The surface covered by the binder centres on a group of β-strands in the target, a DUF3850 domain-containing protein from Enterococcus. Aromatic and aliphatic side chains lie across these strands, bordered by loops rich in polar residues. The binder, an 81-residue miniprotein, meets this surface with its first and third helices. All structures and outcomes here are computed predictions, not laboratory measurements.

Target sequence: MESIFDEDTRKCDDCGCTQNNACVGGCYWITDNLCSSCLENKADHDLKIGPVYFEAVIQGLKNFEIRRNDRNFKVEDIVNLRELEKGMYTGRILTVEIIYITDFEQKEDYVVFGFAAILPNMN

Starting binder: GLSEEERREIFQKMADAFAAAFYKEIWEGDGVEFDPETDPLSGERIERAIEAMREALAEDGIEVPYEFLEINVQSMFDDLQ

Structure prediction before any mutation:
Amino acid sequence: MESIFDEDTRKCDDCGCTQNNACVGGCYWITDNLCSSCLENKADHDLKIGPVYFEAVIQGLKNFEIRRNDRNFKVEDIVNLRELEKGMYTGRILTVEIIYITDFEQKEDYVVFGFAAILPNMN
Amino acid sequence: GLSEEERREIFQKMADAFAAAFYKEIWEGDGVEFDPETDPLSGERIERAIEAMREALAEDGIEVPYEFLEINVQSMFDDLQ
Repeated sequence: MESIFDEDTRKCDDCGCTQNNACVGGCYWITDNLCSSCLENKADHDLKIGPVYFEAVIQGLKNFEIRRNDRNFKVEDIVNLRELEKGMYTGRILTVEIIYITDFEQKEDYVVFGFAAILPNMN
Repeated sequence: GLSEEERREIFQKMADAFAAAFYKEIWEGDGVEFDPETDPLSGERIERAIEAMREALAEDGIEVPYEFLEINVQSMFDDLQ
């Protein structure tokens, strides 16, 4: 009985994609119920990031940004960090969640926000 | 392990320490307002910001590797463009 259920039965709650019916352009699983394409599509902001800092975010070494708050950044906002190298997007994207934001002693209209990466298979 | 609330508090303390250290040593450093569009990156300001962050975190009992401080300070400065 369990062998017939070994096939991948995951289905995205948002778009309905499955292992055998992936999103246009391809996708992968973030959780058992959420595909990468839908997470990206739910993002509130898109920010550019250079390759060195993109890698630092992956390694857990970069968790804070300072930005002019012309986009009304808020806690729980989802942000796509899109890797840009010499004016061209490389195709790598890392989606993060803003977990804290502050303008404490900051230049007018600027905020510092902290974020955590939303990674597959991480507890 | 730390509770979710304890982790959130530590993260908030780090963000506030980074914001304050960045203001003190980058925006206000040397008594002259820094303009990220025209002013060159100063290694001395970066090093002072790193030390200010380390000191502020240490007052809260938080120690982090030097490389963590350096990368975050440098990246925050570069975020300003």

Each variant is made from and compared with the template, the best design so far, which is initially the starting binder.

The tryptophan 27 to alanine variant is predicted to bind the target worse. On helix 1, the tryptophan rests against target Ile66, Lys107 and Tyr110 and hydrogen-bonds to target Gln106. A methyl group probably cannot replace these interactions, although the variant cannot be placed reliably on the target. Trp27 is retained.

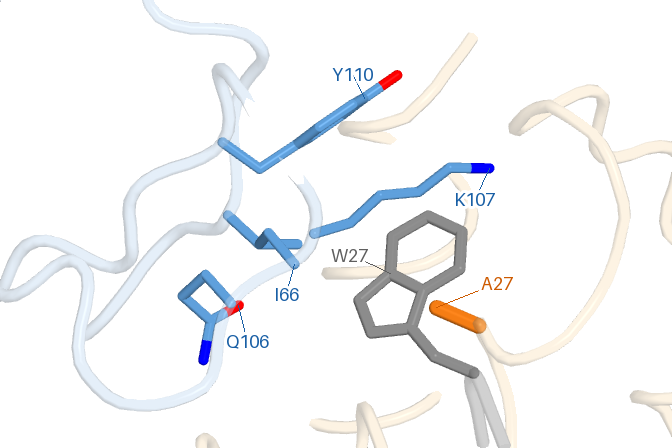
Tryptophan 27 (old side chain, gray) to alanine (new, orange), with target Ile66, Gln106, Lys107 and Tyr110 (blue). Throughout, dashed lines are the polar contacts of just the one model drawn; the discussion ignores those that don't recur across predictions.

What serine 75 to alanine produces is weaker predicted binding. Either side chain on helix 3 touches target Tyr53 and Lys62, but only serine hydrogen-bonds to the lysine, suggesting that its hydroxyl matters. Binder Phe68 and Asn72 also lose interactions with target Phe64. The template is unchanged.

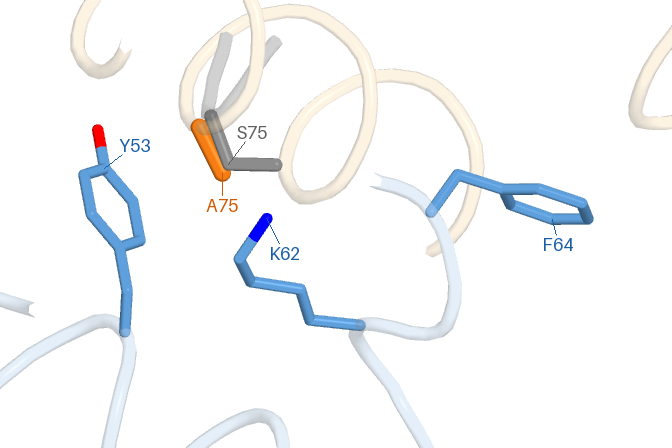
Serine 75 to alanine, with target Tyr53, Lys62 and Phe64.

Set against the template, tyrosine 23 to methionine with aspartate 79 to asparagine has the advantage in predicted binding. Met23 keeps the tyrosine's contacts with target Glu105, Gln106 and Lys107. On helix 3, Asp79 forms a salt bridge with target Lys62 but lies near the like charge of target Glu65; neutral Asn79 instead hydrogen-bonds to target Glu65 and Arg67. Relief of repulsion is a plausible contribution. This variant becomes the template.

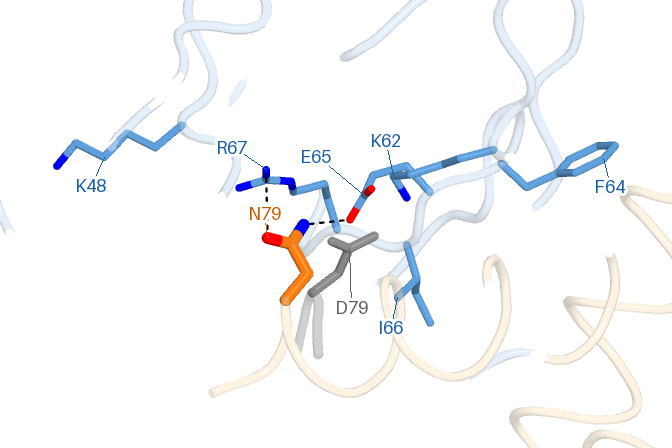
Aspartate 79 to asparagine, with target Lys62, Glu65 and Arg67.

With aspartate 16 to tyrosine and serine 75 to tyrosine, the binder is expected to bind far less avidly. In the template, Asp16 on helix 1 hydrogen-bonds to target Tyr100 and Thr102, and Ser75 to target Lys62. Bulky rings may fit these polar sites poorly, but the variant's position is uncertain and the two effects cannot be separated. Neither substitution is kept.

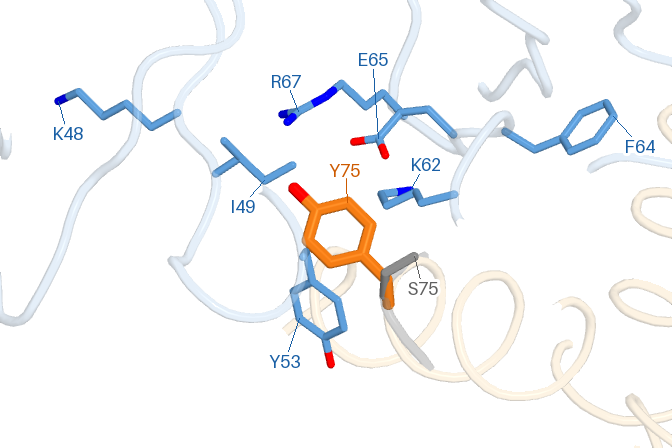
Serine 75 to tyrosine, with target Tyr53, Lys62 and Glu65.

The methionine 23 to tyrosine variant is predicted to bind about as well as the template. The restored ring covers the same target loop, Glu105 to Lys107, while binder Leu80 loses its packing against target Ile66. This reversion points to Asn79 as the source of the earlier gain. Met23 stays.

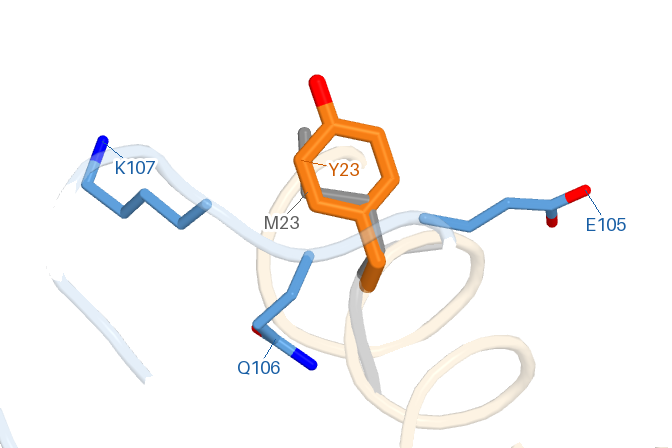
Methionine 23 to tyrosine, with target Glu105, Gln106 and Lys107.

What phenylalanine 22 to leucine and methionine 76 to lysine produce together is much weaker predicted binding. The template's Phe22 contacts target Ile66, and its Met76 lies against target Phe64, Glu65, Ile66 and Val112. Shrinking one side chain and placing a charge on this largely nonpolar patch could both be costly, though no dependable model of the complex emerges. The template stands.

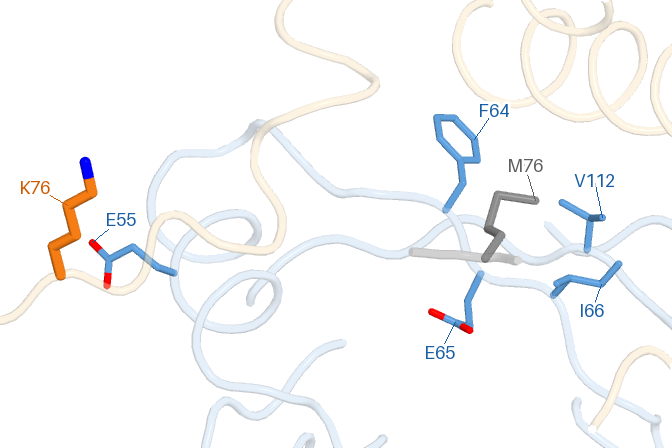
Methionine 76 to lysine, superimposed on the template's pose, with target Phe64, Glu65, Ile66 and Val112.

Between the template and tryptophan 27 to tyrosine with aspartate 78 to methionine, predicted binding strongly favors the template. Binder Trp27 hydrogen-bonds to target Gln106, and binder Asp78 to target Tyr53. Tyrosine has a different reach from tryptophan and methionine lacks the carboxylate, so both bonds may suffer, but the new contacts cannot be established. Both substitutions are dropped.

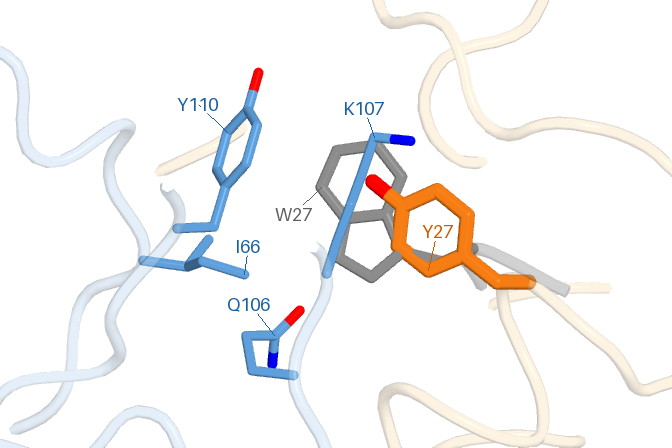
Tryptophan 27 to tyrosine, superimposed on the template's pose, with target Gln106, Lys107 and Tyr110.

With aspartate 78 to isoleucine and asparagine 79 to tyrosine, the binder is expected to bind less avidly. Ile78 still touches target Tyr53 but cannot hydrogen-bond to it. Tyr79 gives up the bonds to target Glu65 and Arg67 and only grazes target Lys48. The lost polar interactions seem to outweigh new packing elsewhere, such as binder Phe77 against target Ile66. The template is retained.

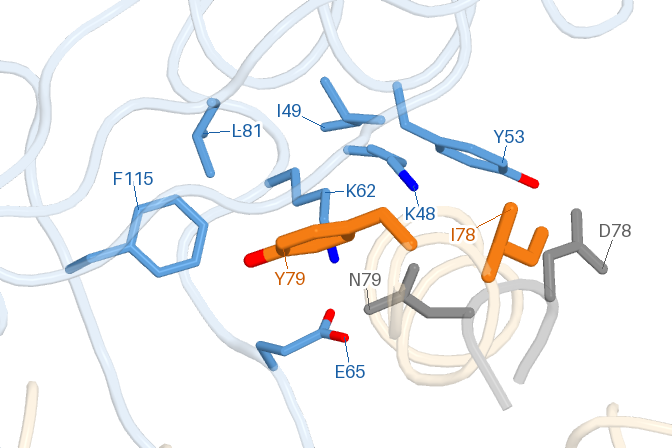
Aspartate 78 to isoleucine and asparagine 79 to tyrosine, with the template superimposed on the new pose, near target Lys48, Tyr53 and Glu65.

The variant combining glutamine 12 to glutamate and glutamate 67 to arginine is predicted to bind better. Binder residue 12 lies against target Tyr100 before and after, and residue 67, on helix 3, remains at the fringe of target Leu61. These contacts do not explain the gain. Both substitutions enter the template.

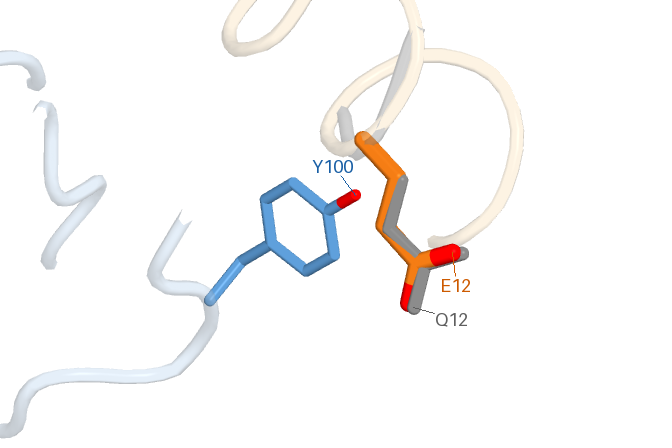
Glutamine 12 to glutamate, with target Tyr100.

What glutamate 12 to alanine and phenylalanine 18 to glycine produce is far weaker modelled binding. Ala12 still reaches target Tyr100, whereas Gly18 loses the ring's contact with target Phe64 and may also loosen helix 1. Packing by binder Met76, Asn79 and Leu80 on helix 3 is reduced as well. The pair is discarded.

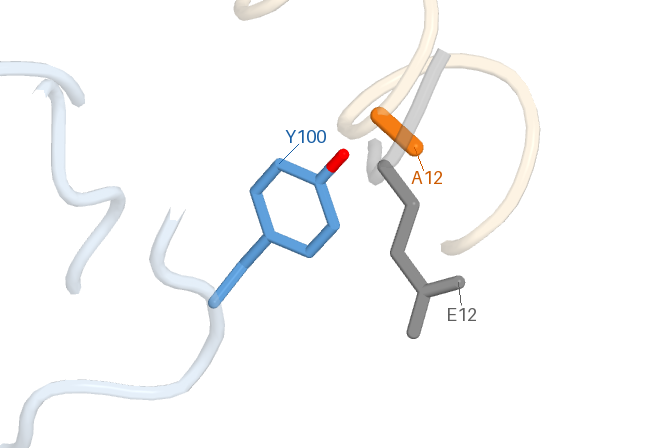
Glutamate 12 to alanine, with target Tyr100.

Glycine 43 to proline, set against the template, gives a tie in predicted binding. The position lies on helix 2, where neither residue makes lasting contact with the target, consistent with a neutral result. Gly43 remains.

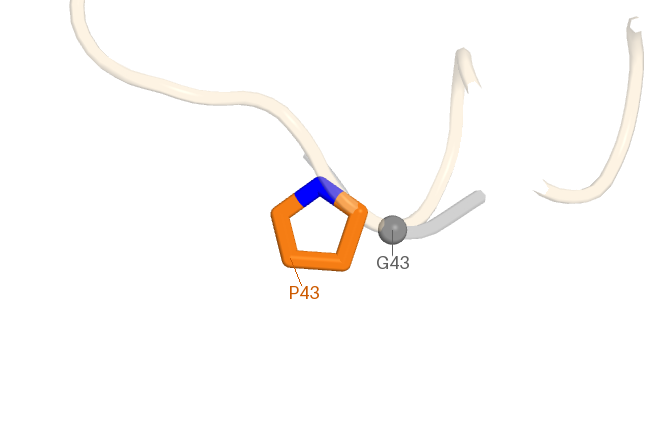
Glycine 43 to proline, with no target residue near enough to draw.

With alanine 19 to serine, the binder is expected to bind more avidly. This helix 1 residue keeps its packing against target Val112 and its backbone hydrogen bond to target Gln106. The new hydroxyl adds bonds to that glutamine and to the backbone of target Phe104, apparently satisfying polar partners with little extra bulk. Although binder Phe11 loses contact with target Phe115, the variant becomes the template.

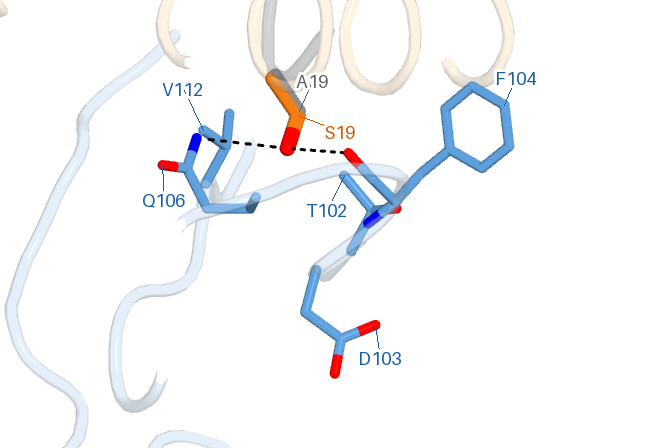
Alanine 19 to serine, with target Phe104, Gln106 and Val112.

The variant pairing alanine 15 to isoleucine with tryptophan 27 to phenylalanine is predicted to bind far worse. Ile15 adds target Val112 and Gly114 to the alanine's partners, Phe64 and Tyr100, but binder Phe11 loses both of those rings. Phe27 touches target Phe104 and Lys107, forfeiting the bond to target Gln106 and the packing on target Tyr110. Either change could contribute, and neither is kept.

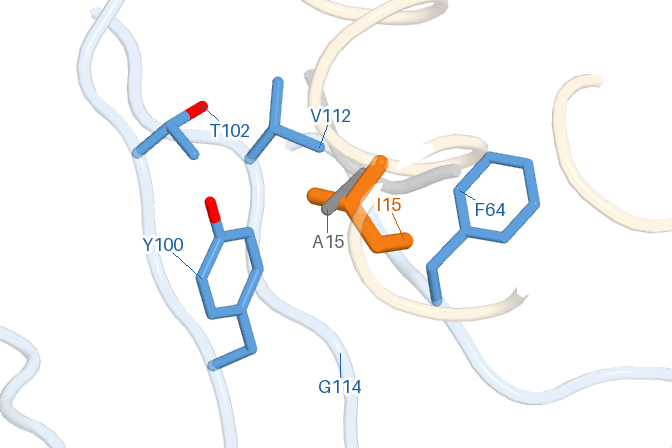
Alanine 15 to isoleucine, with target Phe64, Tyr100, Val112 and Gly114.

What alanine 15 to isoleucine produces alongside glutamine 74 to leucine is weaker predicted binding. Leu74 engages target Tyr53 more fully than the glutamine does, and Ile15 again reaches target Val112. Once more, however, binder Phe11 loses target Phe64 and Tyr100. The recurrence suggests that the branched isoleucine displaces its neighbor, although it is not tested alone. The template stands.

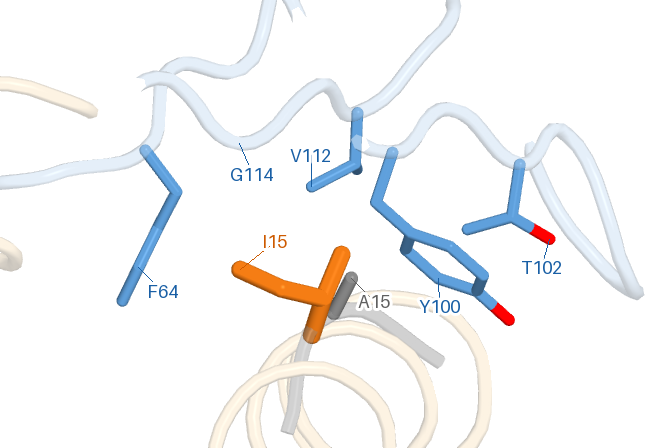
Alanine 15 to isoleucine, with target Phe64, Tyr100, Thr102 and Val112.

Against phenylalanine 11 to isoleucine with tryptophan 27 to histidine, the template holds a large advantage in predicted binding. Ile11 trades target Phe64 and Tyr100 for Phe115 and Ala116. His27 touches target Gln106 without hydrogen-bonding and no longer reaches target Lys107 or Tyr110. The smaller side chains may weaken the hold of helix 1 at both sites, and neither is carried forward.

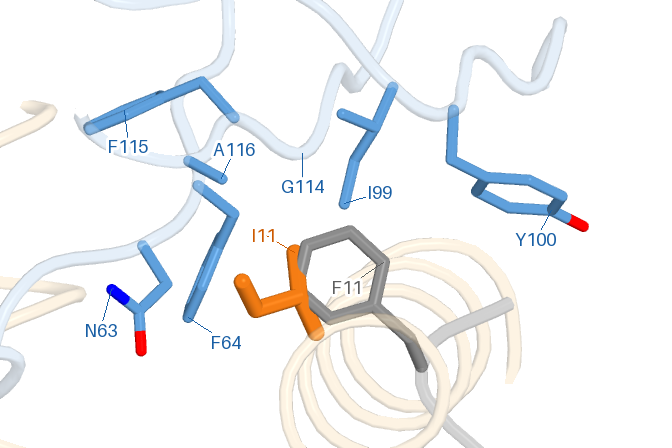
Phenylalanine 11 to isoleucine, with target Phe64, Tyr100, Phe115 and Ala116.

With methionine 14 to glutamate and leucine 80 to valine, the binder is expected to bind much as before. Glu14 preserves contact with target Phe64, perhaps through its methylene groups. Binder residue 80 only brushes target Ile66 and Tyr110 in either form, so shortening it probably costs little. The template is unchanged.

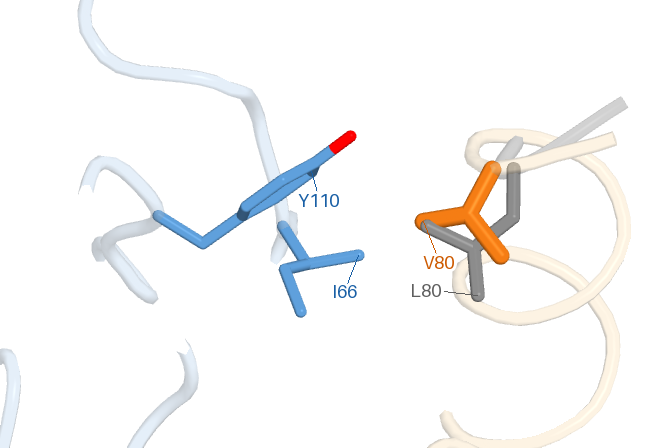
Leucine 80 to valine, with target Ile66 and Tyr110.

The variant carrying phenylalanine 18 to asparagine and alanine 20 to valine is predicted to bind far worse. Val20 retains the alanine's contacts with target Phe104 and Glu105, while the small, polar Asn18 scarcely reaches target Phe64. As with glycine at this position, loss of the ring is a likely cause, but it is not isolated. Both substitutions are dropped.

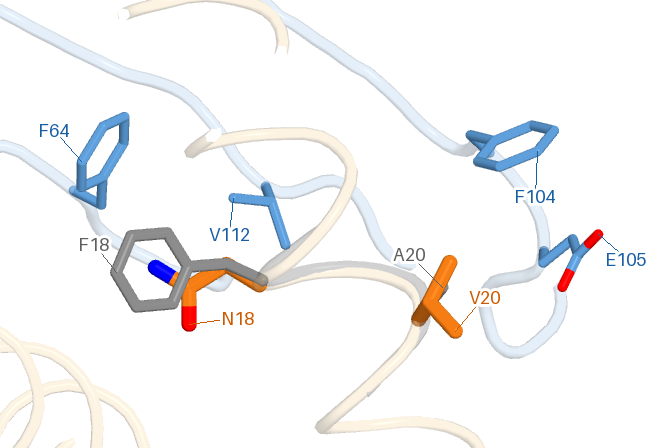
Phenylalanine 18 to asparagine and alanine 20 to valine, with target Phe64, Phe104, Glu105 and Val112.

What phenylalanine 11 to leucine produces is weaker predicted binding. Leucine keeps target Phe64, Ile99, Tyr100 and Gly114 but loses target Asn63, and binder Asn72 no longer packs against target Phe64. A broad, flat ring seems to fill this site better than an aliphatic chain. Phe11 is retained.

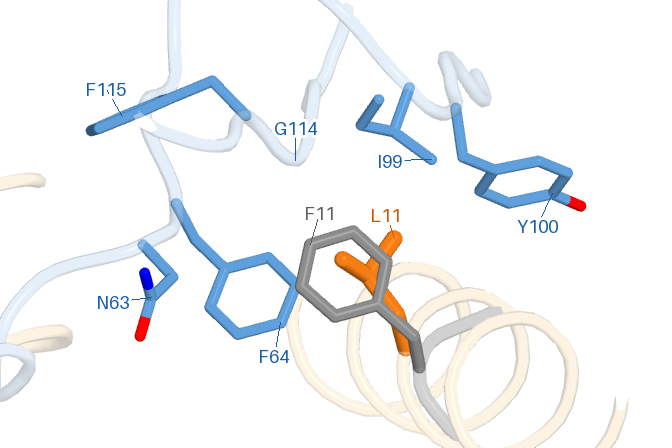
Phenylalanine 11 to leucine, with target Asn63, Phe64, Ile99 and Tyr100.

The best design overall is the template established by alanine 19 to serine. It differs from the start at Glu12, Ser19, Met23, Arg67 and Asn79, has a confidently modelled interface, and is predicted to bind far better.

Final binder: GLSEEERREIFEKMADAFSAAFMKEIWEGDGVEFDPETDPLSGERIERAIEAMREALAEDGIEVPYRFLEINVQSMFDNLQ

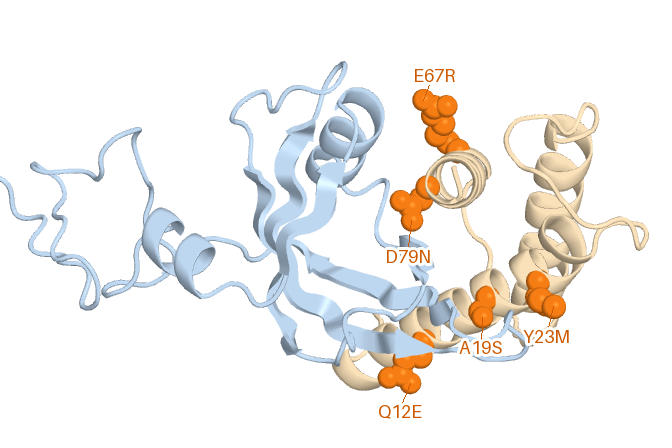
The final complex, with the target pale blue, the binder pale orange and side chains that differ from the start as orange spheres.

The predictions favor a binder that covers target Phe64, Ile66, Tyr100 and Val112 with large nonpolar side chains. Binder Phe11 has direct support, while Phe18, Phe22, Met76 and a small residue at 15 are supported only by paired substitutions. Binder position 27 favors tryptophan, which combines packing on target Lys107 and Tyr110 with a hydrogen bond to target Gln106.

Around this core, the predictions favor compact hydrogen-bonding residues on the binder: Ser19 facing target Phe104 and Gln106, Ser75 facing target Lys62, and neutral Asn79 facing target Glu65 and Arg67. Binder Asp16 and Asp78 probably serve similar roles, and Glu12 and Arg67 help as a pair for reasons that remain unclear. Binder positions 14, 23, 43 and 80 tolerate the substitutions tried. The changes to avoid appear to be shrinking the core aromatics, placing a charge at 76 or an acid at 79, crowding position 15, and exchanging the compact polar residues for bulky ones.